A glutamate in a β-strand, flanked by hydrophobic side chains, marks the binding site on this YhcH/YjgK/YiaL family protein from Lentisphaera. The binder is an 80-residue helical miniprotein. All structures and binding effects described here come from computation rather than laboratory measurement.

The target sequence, possibly one domain of the protein, is: MILCTFEEIENYACLNPRFATAAKWLLDQDLDKLAFGKTIIDGDEIFAIKETLAGRKEDKANLEAHKKYIDIQICLQGRDNIRWKANSECQTVLQDYCEEKDIIFYMDKSVQSIQIYDDKAAIFFPEDAHAPLIADEELTKLVIKVLVN

The starting binder is: GEELAEEAKVYLQYLARFAAFRALYDALEDIEKYSDEELREKFKAVEKLAKESPQSYYVKLYAELLKNQLEAELERREKQ

Computed backbone of the complex, before any changes:
Amino acid sequence: MILCTFEEIENYACLNPRFATAAKWLLDQDLDKLAFGKTIIDGDEIFAIKETLAGRKEDKANLEAHKKYIDIQICLQGRDNIRWKANSECQTVLQDYCEEKDIIFYMDKSVQSIQIYDDKAAIFFPEDAHAPLIADEELTKLVIKVLVN
Amino acid sequence: GEELAEEAKVYLQYLARFAAFRALYDALEDIEKYSDEELREKFKAVEKLAKESPQSYYVKLYAELLKNQLEAELERREKQ
């Protein structure tokens, strides 16, 4: 898992060259005017999802992980208190991996968390189980999905 | 004008998605307290909500998870 600023995302292009494309797109946007919903950045390889939603209580936020896409998670409005756990340490499957949705859910709990807001980005690889959308407020989220190598 | 109508449509879609998230989270809080009829009713409501929010990644994702939990609870009760 990587926690960085928008401008630092490109520094991780050695891990996946698509990070450079995603970072350039992100820095070129007027993010407040970006349309809600899905925006294609590079075919099926890079796309973004912008949504405004109510935050949820921690005890209702299950750990999730992906296999096909890396998440670059950004919180444009509000503060998202994302729980984190190494995927290898998750022991109890709530819902098996679904290829269509690119997601597995766990019942495991985590005490480790990060907070994203303003110009902060969290990068979650397939090894990073995470429980997003934990807040006592409305959140405007931007999630950039980046195809794994 | 048409610009104002389009802006109002975008705003109404936003409100609908926000209300959808509230409904999903509320349904998750009391799942074991619901009667069988209430669980079946919530299952239908979640299905309708997902169909009405086709462009929302999070509504579709969490509606599927919630539906699976509702079905599992009903199946658990049938085995009693």

That glutamate is the target's Glu51. The binder's third helix settles beside it and extends toward the target's Phe105, while the first helix crosses the target's Thr52 and Leu53. Each variant is built from the current lead, initially the starting design, and compared with it.

Applied to the binder's third helix, Tyr57Val is predicted to be detrimental to binding. Valine keeps the contact with the target's Ile49 and the backbone hydrogen bond to Glu51, but no longer reaches Lys145. The short side chain probably covers too little of the target's sheet.

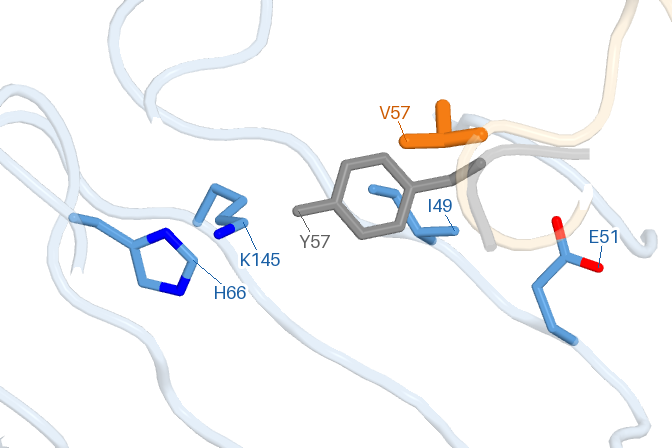
Tyr57Val near the target's Ile49, Glu51 and Lys145, with the old side chain gray, the new one orange and target residues blue. Dashes in these pictures mark polar contacts in a single prediction; some don't hold up in repeat predictions, and the text doesn't count them.

The variant combining Tyr57Glu and Leu65Tyr behaves in the prediction as a severely compromised binder, with no reliable placement on the target. One edit brings an acid toward the target's Ile49 and Glu51; the other enlarges a third-helix leucine that rests against its Leu94, Gln95 and Phe105. Either could be responsible.

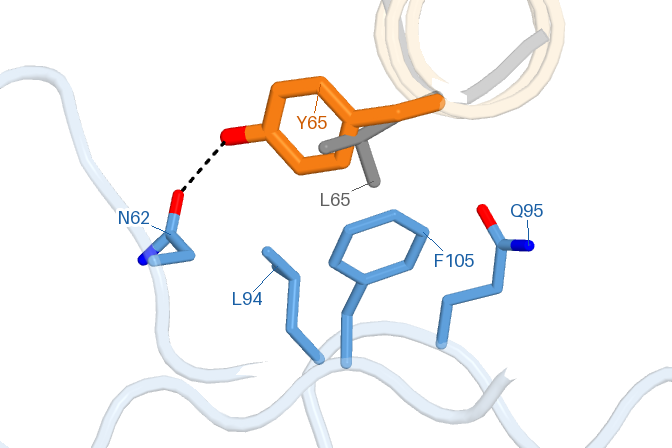
Leu65Tyr beside the target's Leu94, Gln95 and Phe105.

For Tyr58Ile, the predicted outcome is a large impairment. The tyrosine, also on the third helix, lies against the target's Glu51, Leu53 and Leu133, and without it the complex cannot be modelled with confidence. Hydrophobicity alone seems insufficient here, since isoleucine lacks the ring's breadth and reach.

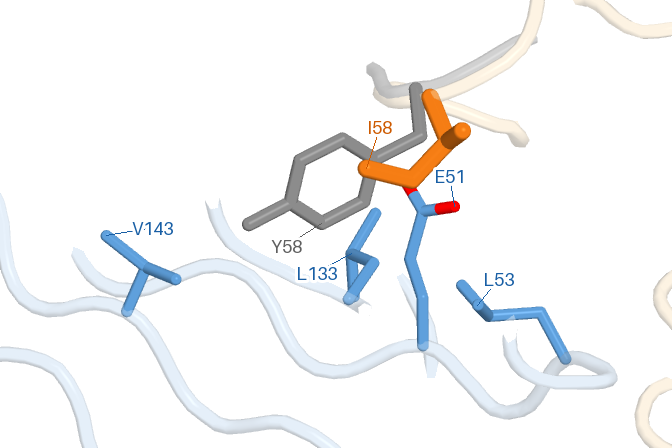
Tyr58Ile among the target's Glu51, Leu53 and Leu133.

With Leu65Trp, predicted binding falls steeply, and the binder's position becomes uncertain. The space that leucine fills between the target's Leu94, Gln95 and Phe105 may be too shallow for an indole ring.

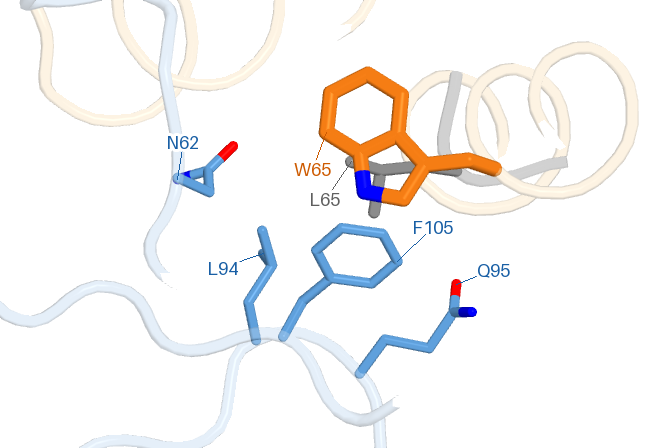
Leu65Trp laid onto the earlier design's pose, near the target's Leu94, Gln95 and Phe105.

Leu61Arg is predicted to be highly detrimental, leaving no dependable binding arrangement. The leucine, a turn before position 65, meets the target's Ile103 and Phe105. Burying a charge against these nonpolar residues would be costly, which likely explains the result.

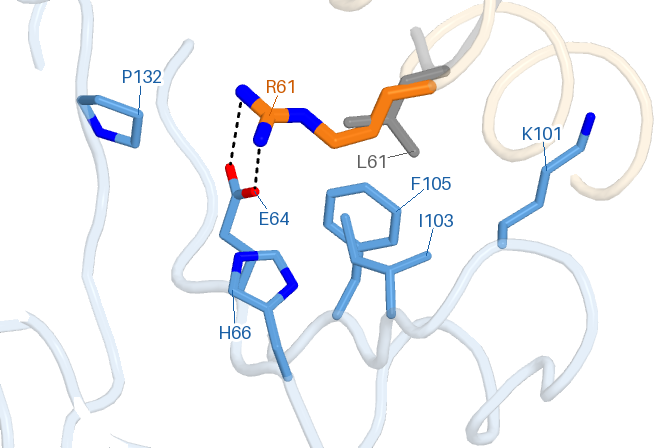
Leu61Arg facing the target's Ile103 and Phe105.

Variant Ser56Lys is modelled as a weaker binder. Serine, in the loop before the third helix, hydrogen-bonds to the target's Glu51, whereas lysine only grazes it despite the opposite charge. Neighbouring contacts shift too, with the binder's Tyr58 leaving Leu133 for Ile49 and Val143. A long side chain may fit this loop poorly.

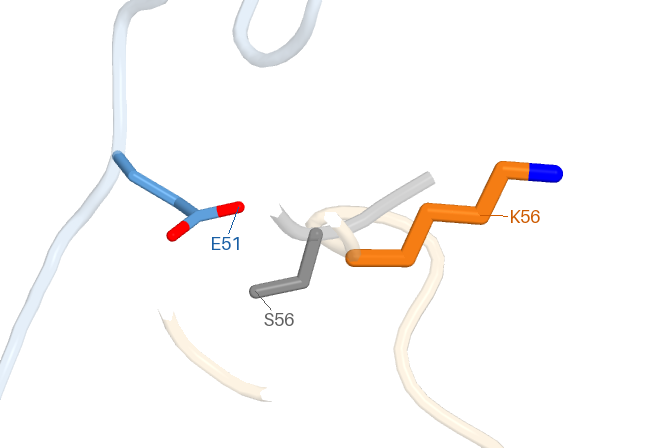
Ser56Lys next to the target's Glu51.

Tyr62Leu brings a large predicted impairment, and no convincing complex emerges. This third-helix tyrosine hydrogen-bonds to the target's Arg56 and nestles against Arg56, Phe105 and Leu133. Leucine can supply neither the hydroxyl nor the broad aromatic face, and both may matter.

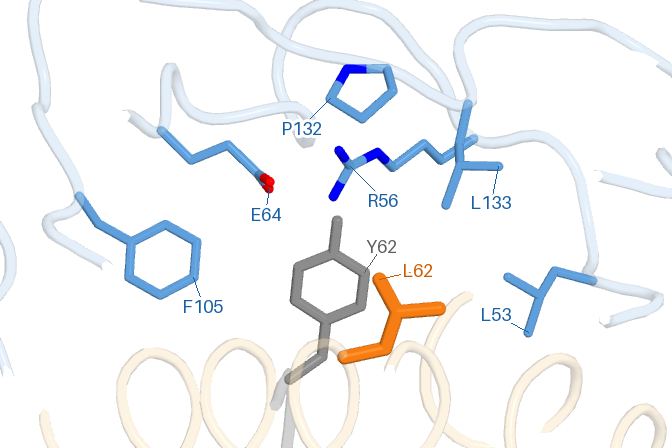
Tyr62Leu near the target's Arg56, Phe105 and Leu133.

With Tyr57Leu, expected binding stays about level. Leucine retains the target's Ile49 and the backbone bond to Glu51, gives up the hydrogen bond to Lys145, and instead touches Lys145 and Val143. Some first-helix contacts also rearrange. The comparison with valine suggests that nonpolar reach matters more than the hydroxyl, though the current lead keeps its tyrosine.

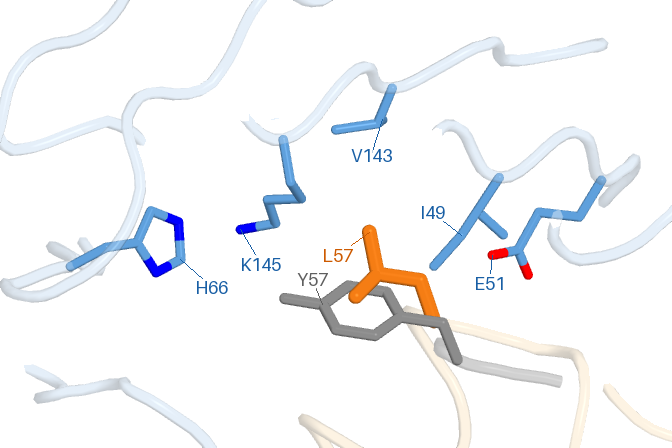
Tyr57Leu against the target's Ile49, Val143 and Lys145.

Applied to the binder's third helix, Glu64Ala is predicted to be neutral. The glutamate only brushes the target's Gln95, and alanine makes a contact with Lys101 instead. The position appears peripheral, and the edit is not retained.

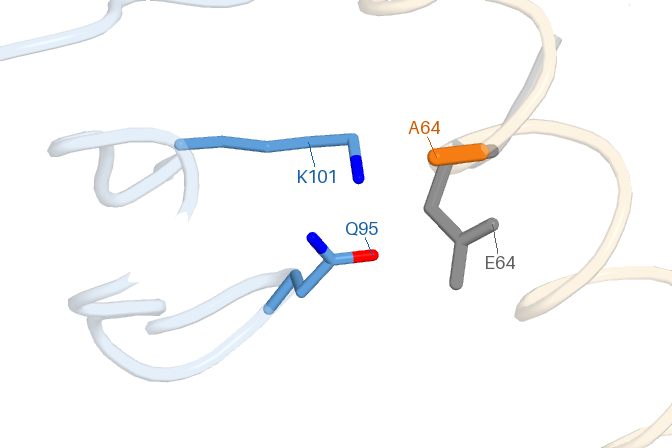
Glu64Ala near the target's Gln95 and Lys101.

Variant Tyr11Arg behaves in the prediction as an improved binder and becomes the current lead. The first-helix tyrosine has no steady partner, while arginine lies along the target's Phe36 and Thr52 and forms a salt bridge with Glu138. The binder's Tyr14 loses its hydrogen bond to Glu138, but joins Val10 in contacting Phe36. Arginine plausibly suits this spot by offering both a long stem for packing and a positive tip.

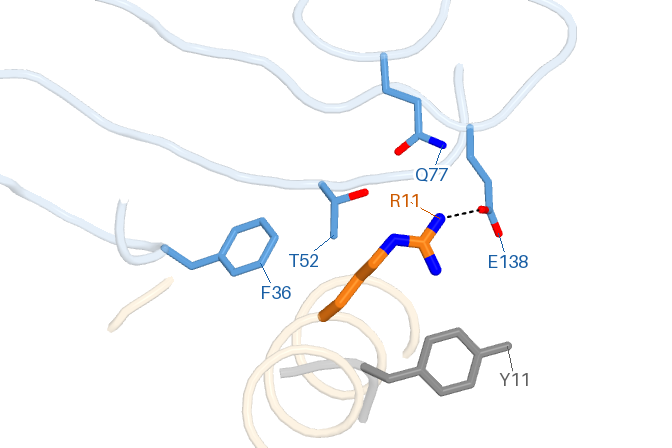
Tyr11Arg with the target's Phe36, Thr52 and Glu138, the old binder laid onto the new pose.

Glu29Asp yields a predicted improvement and is carried forward. Farther along the first helix, both acids form a salt bridge with the target's Lys60, and aspartate actually loses the accompanying packing. The contacts do not explain the gain, although a shorter side chain may give up less freedom on pairing.

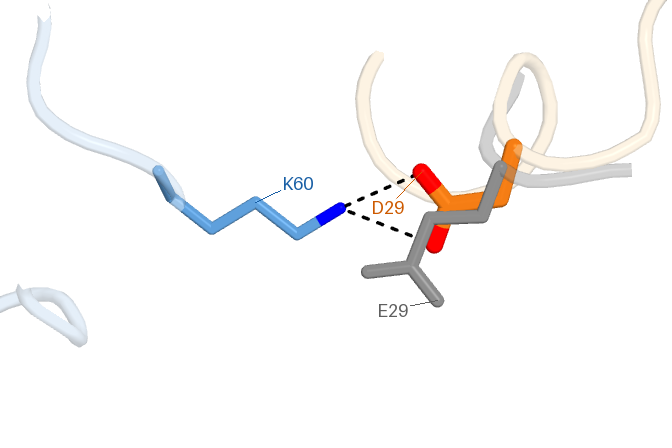
Glu29Asp beside the target's Lys60.

When Leu15Lys and Ser56Tyr are made together, predicted binding drops sharply. The first-helix leucine covers the target's Thr52, Leu53 and Glu138, but lysine scarcely reaches even Glu138. Tyrosine at 56 gives up the hydrogen bond to the target's Glu51, and the binder's Arg11 and Asp26 lose their salt bridges to Glu138 and Lys60. The damage cannot be assigned to either edit alone.

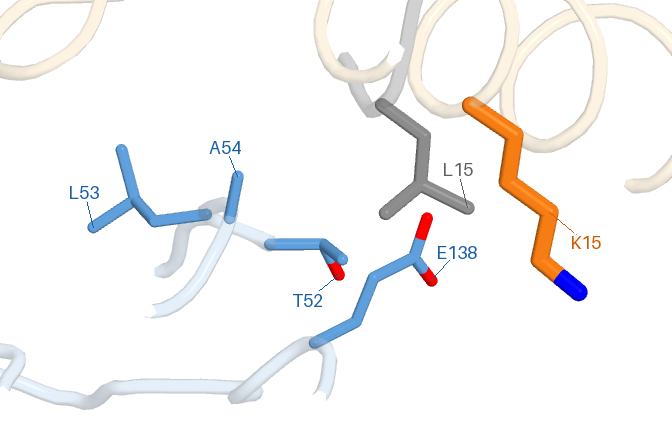
Leu15Lys near the target's Thr52, Leu53 and Glu138.

Tyr58Ser is predicted to be strongly detrimental. Serine hydrogen-bonds to the target's Glu51 through both backbone and side chain and still touches Leu53, but packing against Glu51 and Leu133 disappears. Taken with the isoleucine result, this suggests that the ring's coverage is what the site requires, and that added hydrogen bonding cannot replace it.

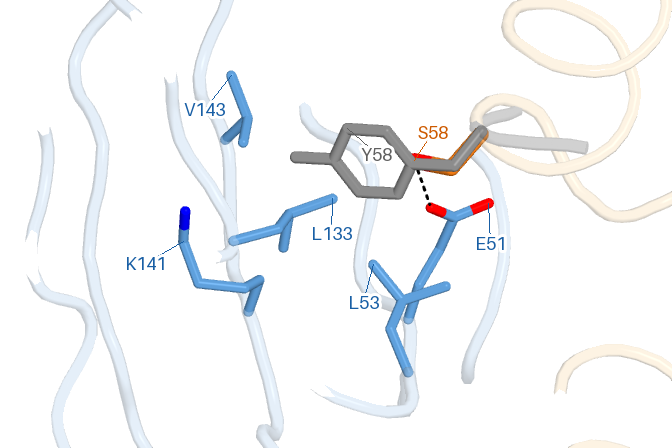
Tyr58Ser among the target's Glu51, Leu53 and Leu133.

Variant Tyr57His is modelled as a far poorer binder, with no trustworthy pose. Histidine keeps a ring at the position facing the target's Ile49, but a smaller and more polar one. Since leucine is tolerated, sufficient nonpolar surface seems more important than aromaticity.

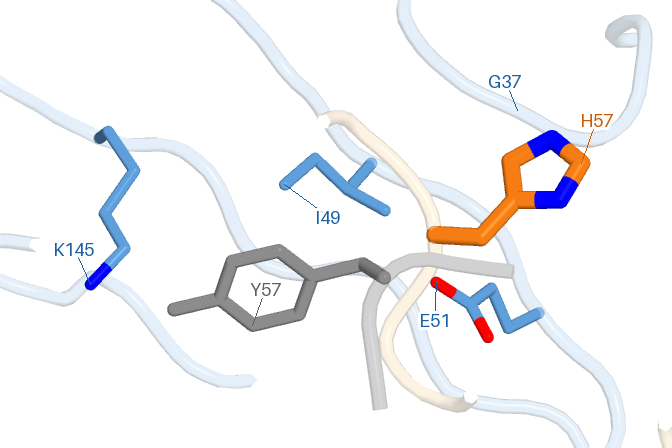
Tyr57His near the target's Ile49, Glu51 and Lys145.

For Phe18His, the predicted outcome is little or no change. Both rings extend from the first helix to the target's Leu53, and the binder's Tyr58 regains a backbone hydrogen bond to Glu51. This position apparently accepts more polarity than 57 does. The current lead keeps phenylalanine.

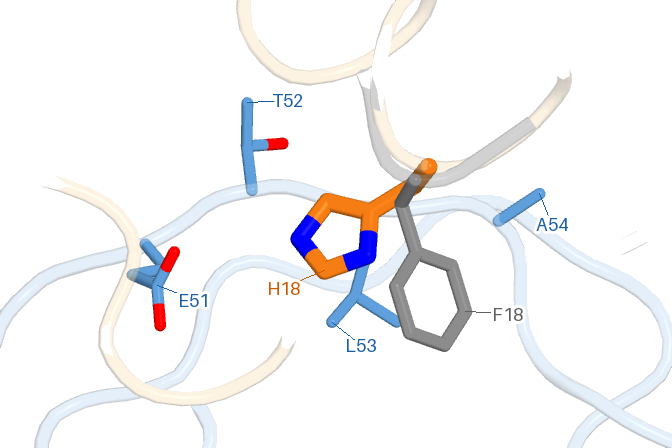
Phe18His against the target's Leu53.

With Glu7Gln and Tyr14Met together, predicted binding rises, and both first-helix edits enter the current lead. Glutamate at 7 makes only glancing contact with the target's Lys33 and Phe36, whereas glutamine rests on Ala35 and hydrogen-bonds to the Phe36 backbone. Methionine keeps tyrosine's contacts with the target's Phe36, Glu51 and Thr52, though not its bond to the Gly37 backbone. Meanwhile, a hydrogen bond to Glu51 is lost at the binder's Ser56 and gained at the backbone of its Tyr58. The pair may seat the helix better, but their contributions cannot be separated.

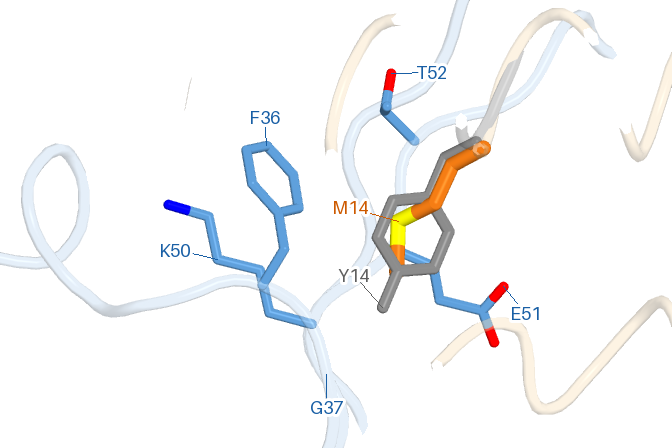
Tyr14Met against the target's Phe36, Glu51 and Thr52.

Applied to this binder, Leu15Trp is predicted to weaken binding. Tryptophan keeps the target's Leu53 and Glu138 but trades Thr52 for Ala54, and the binder's Tyr58 loses its packing against Glu51. The larger ring may disturb the fit of both helices.

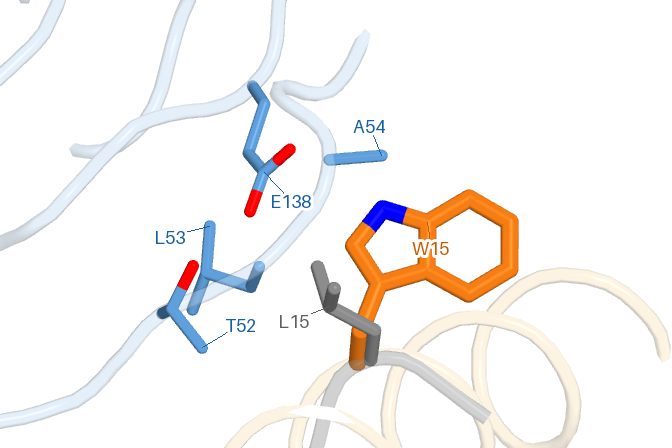
Leu15Trp near the target's Thr52, Leu53, Ala54 and Glu138.

The best design overall thus carries Glu7Gln, Tyr11Arg, Tyr14Met and Glu29Asp. It is predicted to bind far better than the starting design, and its interface is modelled with confidence.

Its sequence is: GEELAEQAKVRLQMLARFAAFRALYDALDDIEKYSDEELREKFKAVEKLAKESPQSYYVKLYAELLKNQLEAELERREKQ

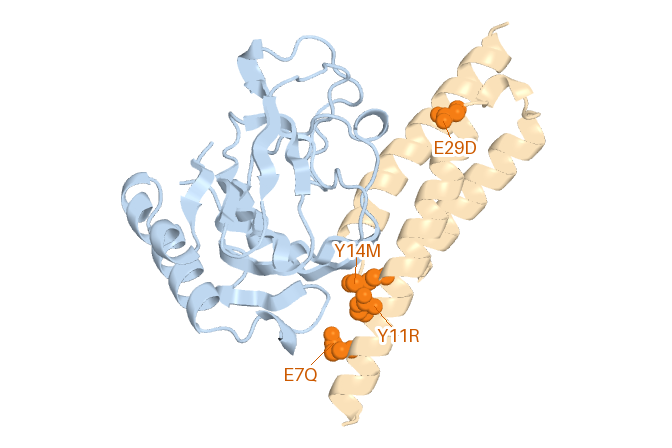
The final complex, with the target pale blue, the binder pale orange and the side chains that differ from the start as orange spheres.

The predictions favor a binder whose third helix closely fits the target's nonpolar surface. That means tyrosine at 58 over the target's Leu53 and Leu133, tyrosine at 62 between its Arg56 and Phe105, and leucines at 61 and 65 along its Ile103, Phe105 and Leu94. Position 57 needs a sizeable hydrophobic group, tyrosine or leucine, against the target's Ile49, with the backbone bonded to Glu51.

On the first helix, the predictions favor arginine at 11 for the target's Glu138, aspartate at 29 for its Lys60, and leucine at 15 over its Thr52 and Leu53. Glutamine at 7 and methionine at 14, near the target's Phe36, are supported as a pair, while binder positions 18 and 64 allow some latitude. The changes to avoid are smaller side chains at 58 or 62, valine or histidine at 57, a positive charge at 61, lysine in place of the small serine at 56, and the bulk of tryptophan at 15 or 65.